Q: The target is a DUF1330 domain-containing protein: MNMKKAYWVGIVNVKNHDEYKKYTDIAGPALIAAGAKILSRGGKIVNLEGKEMNRLVVIEFPSMKHAETFYHSNEYKKGHKYLNDEVADRFLNIAEGIN
The starting design is an 88-residue minibinder: MKISKEFFDALVELFAFLNYDVSDETIEDLLLKMAKRFYDDEKEAKKLAKYFKKVYKEILKVAKKKKFKSFEEKREFMRKALEKVQKQ

Co-folded model of the target and the binder:
């Protein structure tokens, strides 16, 4: 059975860089261990429309279920405890890919 | 210890992403989760996780002293270090 890929998209305005780093230091290795593929992270951003954000993350998972499972995993939650509205404004979504 | 090319490549990525101050327990837990993606035998996955935690700690002794200009340079360092271990 071929499952469609899933895309984890984070659109973020980092306000407290020290606390945000604690989150990414834990979340990054956890993503790799879970089998995710990082497509964009920490590169140049061009803000074309809408609210300006200073970080954009695109990560591919093997399926929607893999991405949802990762979000609820203990490994991710260990990092997520450093993430709140004082640390970063953020939109975080998982979207099913077309293939 | 023989491992698949796919697991080797995943090890390179994980070693490059790990922060140097991550605890031994966390490193072993992540390696175990990763190994289970490639190996069905849980005893074998546990052996691999313990082994590569030790390998990472040895590589880290050298990596700490280096200043990498980019993530790609760090990844290549980790790849070469892992290649040396696999030749023994």
């Amino acid at each position: 059975m071929n499952m469609k890929k899933a895309y984890w998209v984070g659109i973020v305005n980092v306000k407290n860089h020290d606390e945000y780093k604690k989150y990414t230091d834990i979340a990054g290795p956890a993503l790799i261990a879970a089998g995710a593929k990082i497509l964009s992270r920490g590169g140049k951003i061009v803000n074309l429309e809408g609210k300006e954000m200073n970080r954009l993350v695109v990560i591919e998972f093997p399926s929607m279920k893999h991405a949802e499972t990762f979000y609820h995993s203990n490994e991710y939650k260990k990092g997520h405890k450093y993430l709140n509205d004082e640390v970063a404004d953020r939109f975080l979504n998982i979207a099913e890919g077309i293939n | 210890m023989k491992i698949s090319k796919e697991f080797f490549d995943a090890l390179v990525e994980l070693f490059a992403f790990l922060n140097y101050d991550v605890s031994d327990e966390t490193i072993e837990d992540l390696l175990l989760k990763m190994a289970k993606r490639f190996y069905d035998d849980e005893k074998e996955a546990k052996k691999l996780a313990k082994y590569f935690k030790k390998v990472y700690k040895e590589i880290l002794k050298v990596a700490k002293k280096k200043k990498f200009k980019s993530f790609e340079e760090k990844r290549e360092f980790m790849r070469k270090a892992l290649e040396k271990v696999q030749k023994q």
How does it sit?

A: Every structure and outcome here is computed, with no experimental check. The binder's first two helices and their connecting loop cover a largely nonpolar helical patch around target Pro29, Ile32 and Ala33. At the edges, binder Asn19 hydrogen-bonds to target Asp25, and binder Lys33 pairs with target Glu75.

Q: Call the best design so far the parent sequence. Following L14S/F17I, how does binding compare with it?

A: It is predicted to be worse. Binder Leu14 and Phe17 both rest on target Pro29, with the ring also reaching target Gly28, Ile32 and Ile38. Smaller side chains may cover this patch less well, though the variant has no reliable placement.

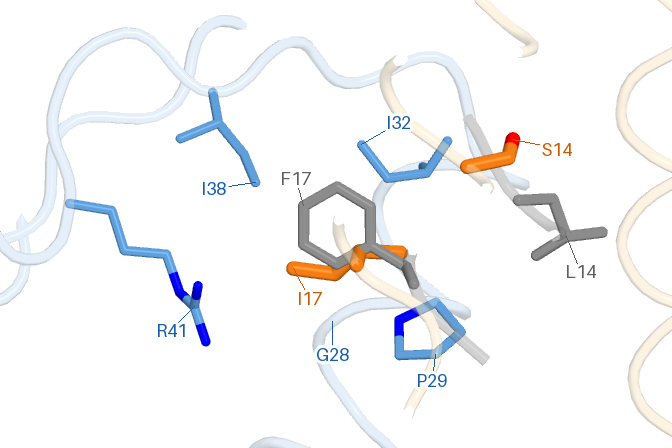
L14S/F17I near target Pro29, Ile32 and Ile38, with old side chains gray, new ones orange and target residues blue. Dashes in these pictures mark polar contacts in a single prediction; some don't hold up in repeat predictions, and the text doesn't count them.

Q: What happens to binding in the E13I/L30R variant?

A: It is predicted to fall sharply. Binder Glu13 only grazes target Ile32, whereas binder Leu30 lies against target Pro29, Ala30 and Ala33. Arginine plausibly suits that nonpolar surface poorly, but the new contacts are uncertain.

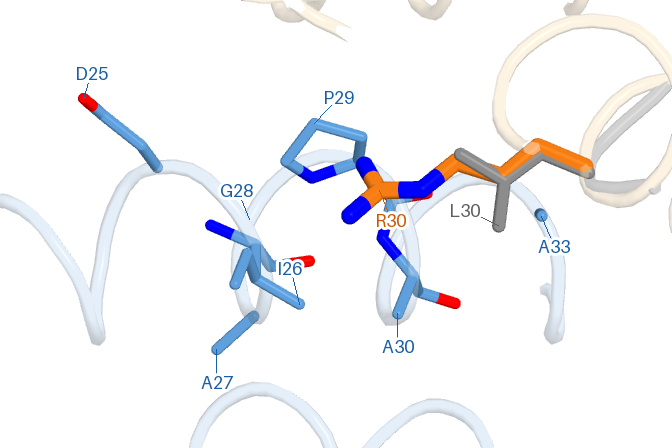
L30R overlaid on the earlier pose, near target Pro29, Ala30 and Ala33.

Q: What verdict would you give K33R/R37K?

A: Very unfavourable; predicted binding drops steeply. In the parent sequence, Lys33 pairs with target Glu75 and Arg37 lies over target Ala34 and Gly35. The variant keeps both charges yet docks unconvincingly, suggesting that shape matters.

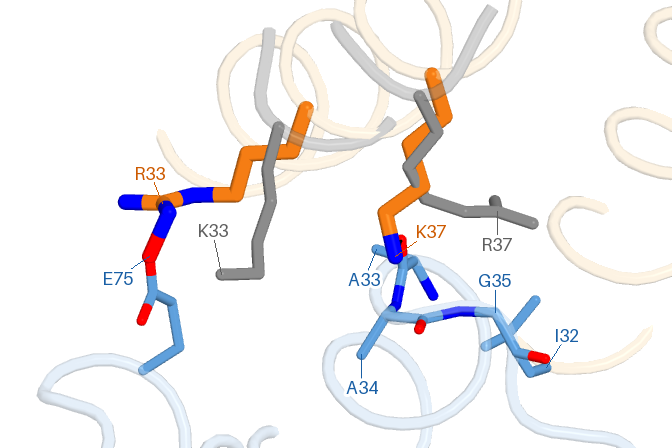
K33R/R37K near target Ala34, Gly35 and Glu75.

Q: Is binding impaired by L30F/K33R?

A: Yes, in the prediction. Both replacements enlarge side chains on the binder's second helix, facing target Ala30 and Glu75 respectively. Crowding is possible, but no dependable arrangement emerges to show it.

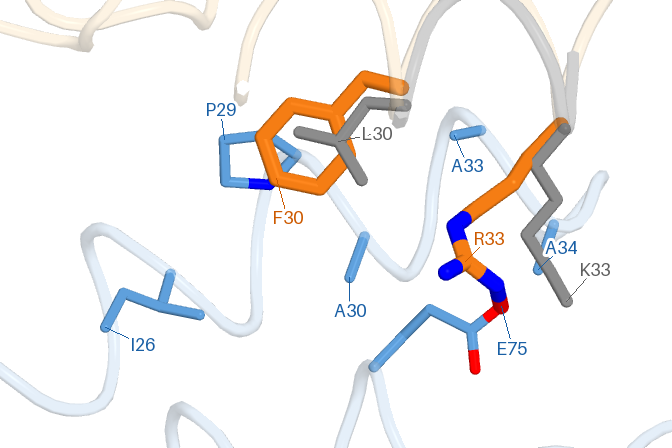
L30F/K33R near target Pro29, Ala30, Ala33 and Glu75.

Q: Any binding penalty from F17E/V22L?

A: None; it brings a large predicted bonus and becomes the parent sequence. Binder Glu17 keeps the packing on target Gly28, Pro29 and Ile32, loses target Ile38, and gains a salt bridge to target Arg41. In the binder's loop, Leu22 brushes target Pro29, where valine had no lasting contact. The salt bridge is an attractive explanation, though neither replacement appears alone.

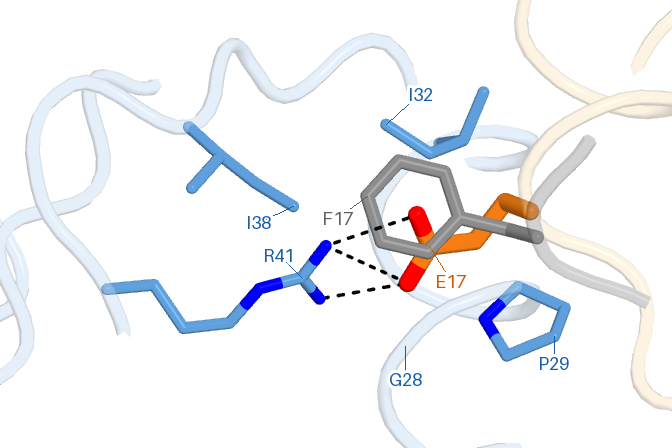
F17E near target Gly28, Pro29, Ile32 and Arg41.

Q: Following L18P/R37K, how does the binder compare with this parent sequence?

A: It is expected to bind far worse, and its placement is unclear. Binder Leu18 had rested on target Pro29, and binder Arg37 had hydrogen-bonded to the backbone of target Ala33. Proline may distort the loop, and lysine may miss that bond.

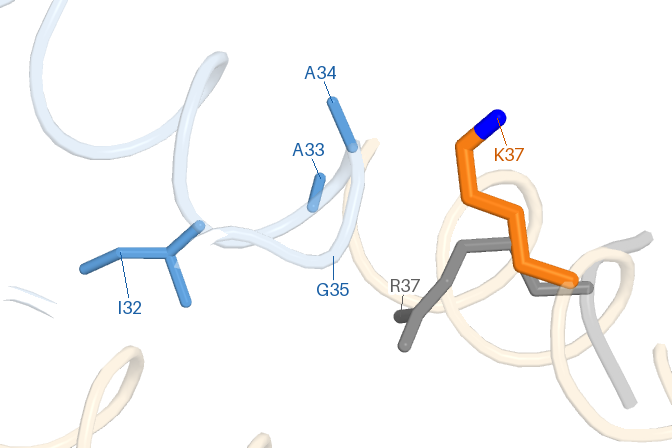
R37K near target Ala33, Ala34 and Gly35.

Q: What does E17W/L30I do to binding?

A: It greatly weakens predicted binding, leaving no trustworthy pose. Tryptophan cannot reproduce binder Glu17's salt bridge to target Arg41, and isoleucine, branching nearer the backbone, may fit target Ala30 and Ala33 less well than leucine.

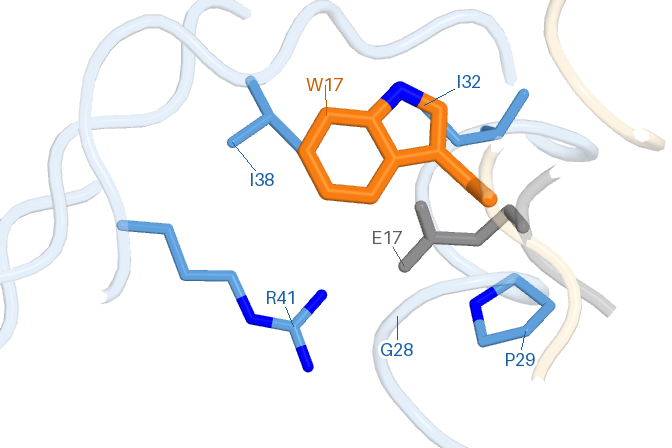
E17W near target Pro29, Ile32 and Arg41.

Q: What happens to binding with K33L/M34S?

A: It rises greatly in the prediction, making this the parent sequence. Binder Leu33 gives up lysine's salt bridge but still touches target Glu75 and adds target Ala33 and Ala34. Binder Ser34 keeps methionine's contact with target Ala33. Binder Leu14 now reaches that alanine too, and binder Leu30 reaches target Glu75. Together, the replacements may let the nonpolar surfaces sit closer.

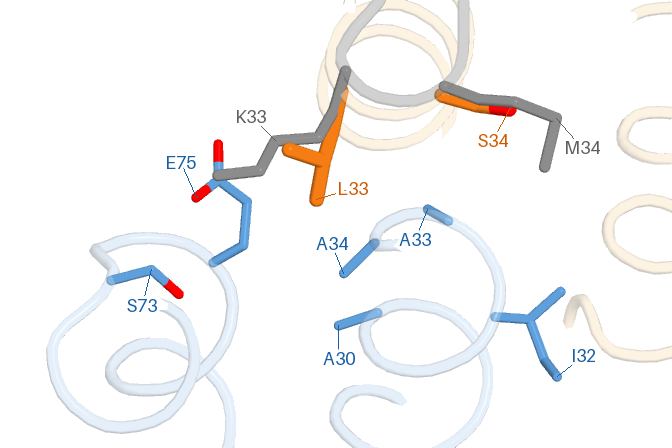
K33L/M34S near target Ala33, Ala34 and Glu75.

Q: Your verdict on N19P/L32V?

A: Neutral; predicted binding is flat, so the parent sequence stays. Binder Pro19 still touches target Asp25 but loses asparagine's hydrogen bond, while binder Asp21 comes near that like charge. Binder position 32 has no steady contact either way.

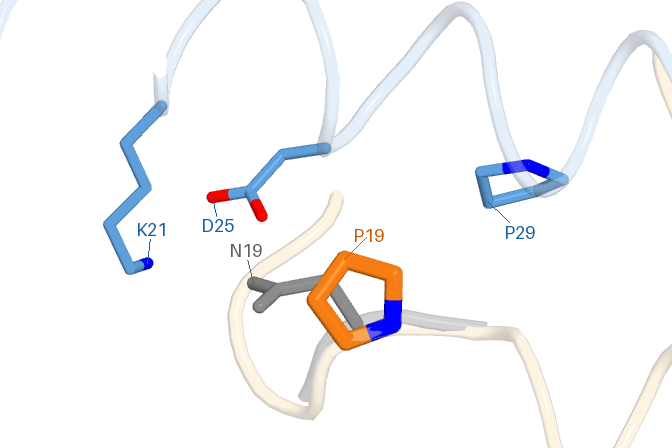
N19P near target Lys21, Asp25 and Pro29.

Q: Is binding impaired by N19P/K87N?

A: No, it is predicted to be preserved, with no gain to carry forward. The loop contacts change in the same way, and binder position 87, in the fourth helix, stays out of the interface.

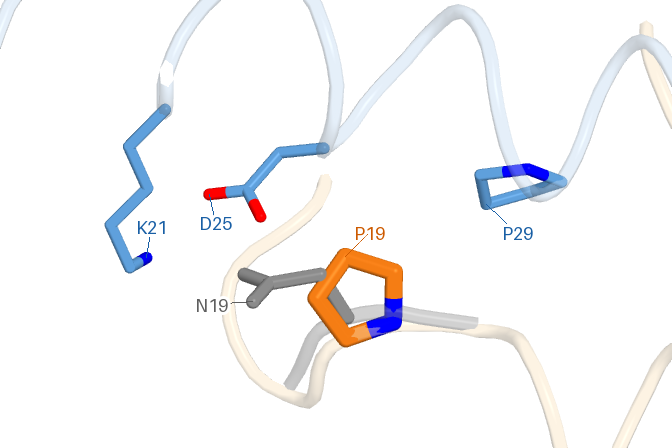
N19P beside target Asp25, with Lys21 and Pro29.

Q: Any binding penalty from D9E/L18F?

A: None is predicted, and no bonus, so the parent sequence stands. Binder position 9 has no lasting target contact. Binder Phe18 rests on target Pro29 as leucine did, suggesting that either nonpolar side chain serves.

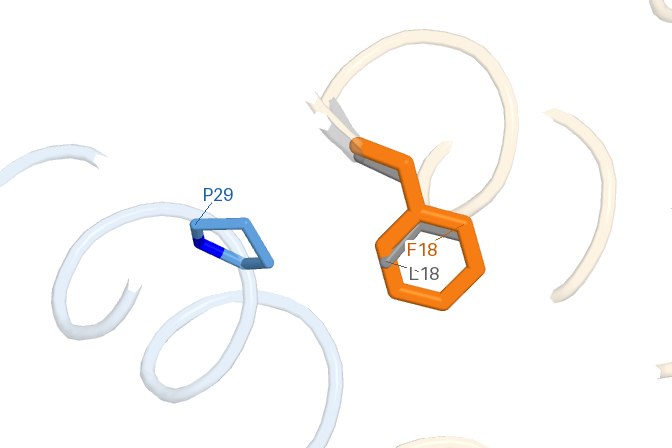
L18F beside target Pro29.

Q: What does L14F/L30V do to binding?

A: It severely weakens modelled binding. Binder Leu14 and Leu30 both cover target Pro29 and Ala33 in the parent sequence. Enlarging one while shortening the other may spoil that fit, although the variant cannot be placed reliably.

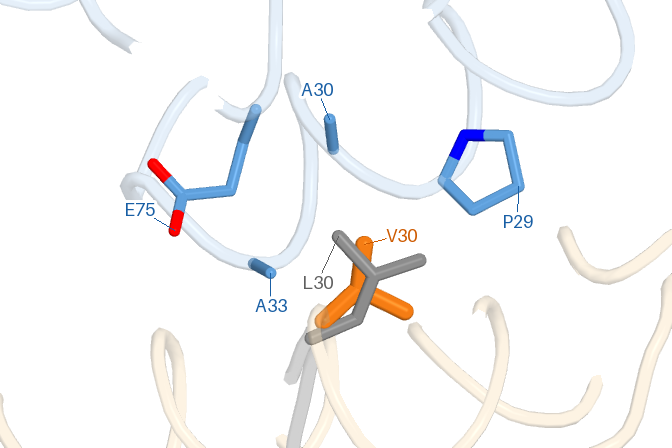
L30V near target Pro29, Ala30, Ala33 and Glu75.

Q: Following N19P/E73D, how does binding compare?

A: It is predicted to be comparable, and the parent sequence is kept. Binder position 73 makes no steady contact before or after. Proline again removes the hydrogen bond to target Asp25, which therefore seems dispensable.

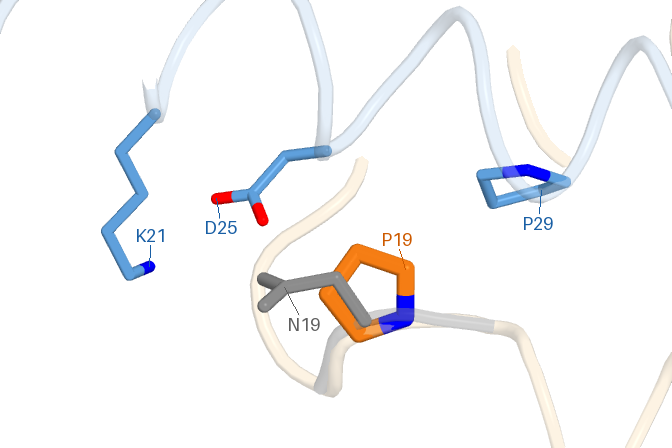
N19P with target Lys21, Asp25 and Pro29.

Q: What happens in the E13I/L30A variant?

A: Predicted binding goes far down. Binder position 13 still only grazes target Ile32. Binder Ala30 keeps target Pro29 but loses target Ala30, Ala33 and Glu75. Binder Leu14 and Glu17 also slip off target Pro29, while the loop gains contacts, including a salt bridge from binder Asp21 to target Lys21. Losing leucine's bulk may shift the whole interface.

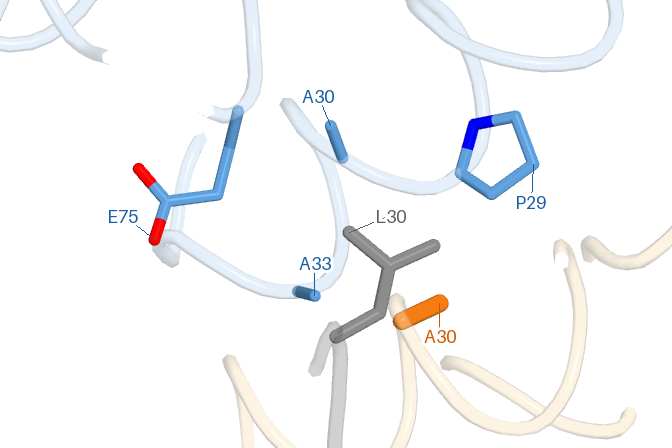
L30A near target Pro29, Ala30, Ala33 and Glu75.

Q: What verdict would you give L33V/R37K?

A: Unfavourable; computed binding goes down. Binder Val33 retains target Ala33 and Glu75 but loses target Ala34, while binder Lys37 covers target Ala34 and Gly35 as arginine did. Valine's shorter reach may matter, but lysine could contribute too.

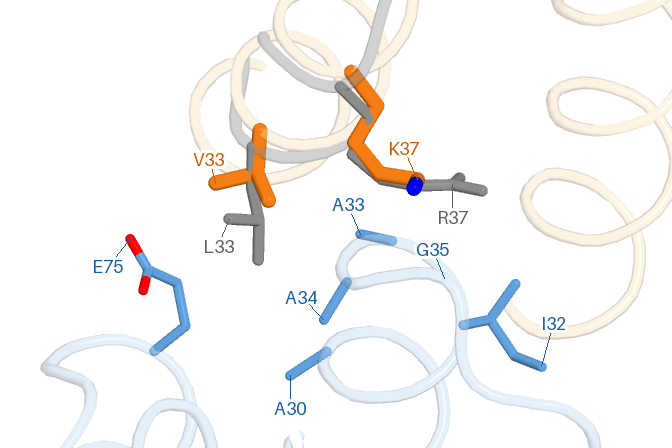
L33V/R37K near target Ala33, Ala34, Gly35 and Glu75.

Q: Is binding impaired by L14Y/T26F?

A: Yes, heavily, in the prediction. Binder Tyr14 keeps target Pro29 and Ala33 but loses target Ile32. Binder Phe26 trades threonine's hydrogen bond to target Lys78 for packing on that lysine and target Ile26. The added aromatic bulk apparently does not repay those losses.

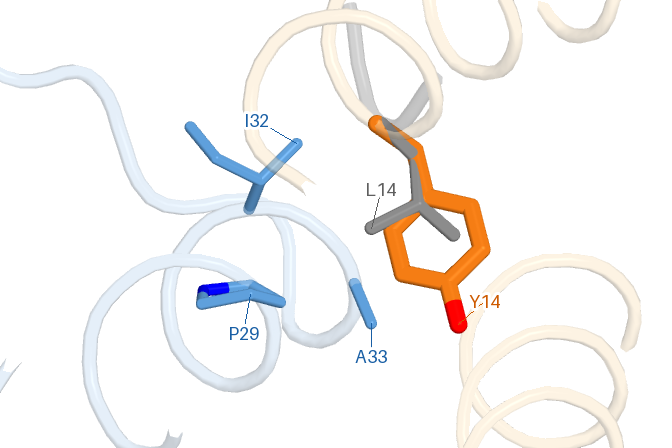
L14Y near target Pro29, Ile32 and Ala33.

Q: Any binding penalty from S34N/R37P?

A: Yes, a large predicted one, with no clear docking. In the parent sequence, Ser34 and Arg37 together cover target Ala33 through Gly35. Proline may disrupt the binder's second helix, though asparagine's effect cannot be separated.

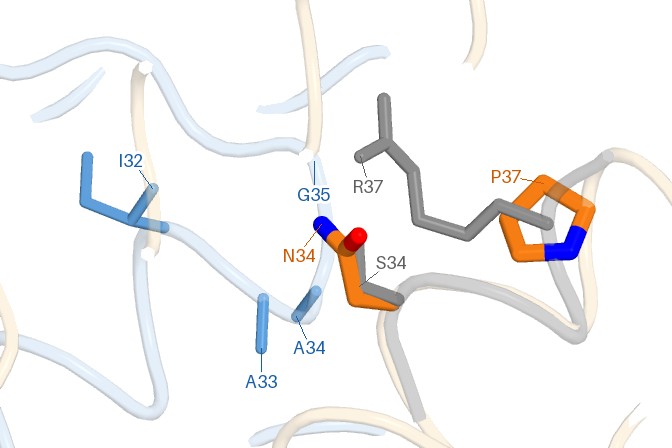
S34N/R37P near target Ala33, Ala34 and Gly35.

Q: Which design comes out best overall?

A: The one carrying F17E/V22L/K33L/M34S, which has a confidently modelled interface and is predicted to bind far better than the start: MKISKEFFDALVELFAELNYDLSDETIEDLLLLSAKRFYDDEKEAKKLAKYFKKVYKEILKVAKKKKFKSFEEKREFMRKALEKVQKQ

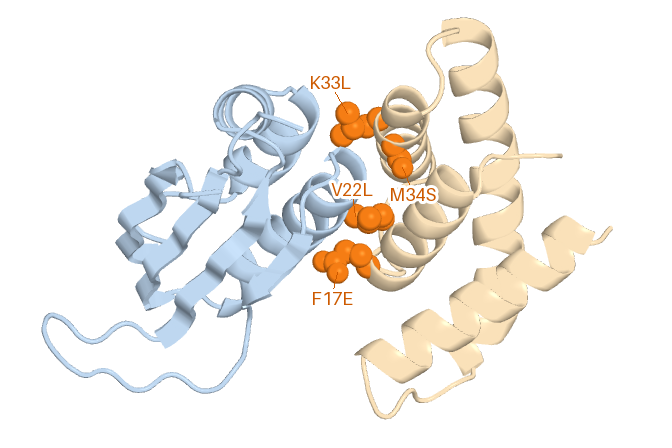
The final complex, with the target pale blue, the binder pale orange and side chains changed from the start as orange spheres.

Q: What does this target want from a binder?

A: The predictions favor close nonpolar packing along the target helix from Pro29 to Ala34, carried by leucines at binder positions 14, 30 and 33. Around these, they favor binder Glu17 pairing with target Arg41, a small serine at binder position 34, binder Arg37 over target Ala34 and Gly35, and binder Thr26 hydrogen-bonding to target Lys78. The binder's loop is more tolerant, accepting leucine or phenylalanine at 18 and asparagine or proline at 19.

Because the replacements come in pairs, individual blame is tentative. Still, every variant that replaces binder Leu14, Leu30 or Arg37 is predicted to bind worse, even with a similar side chain. The predictions also caution against tryptophan at binder position 17, proline at 18, phenylalanine at 26, and arginine or valine at 33.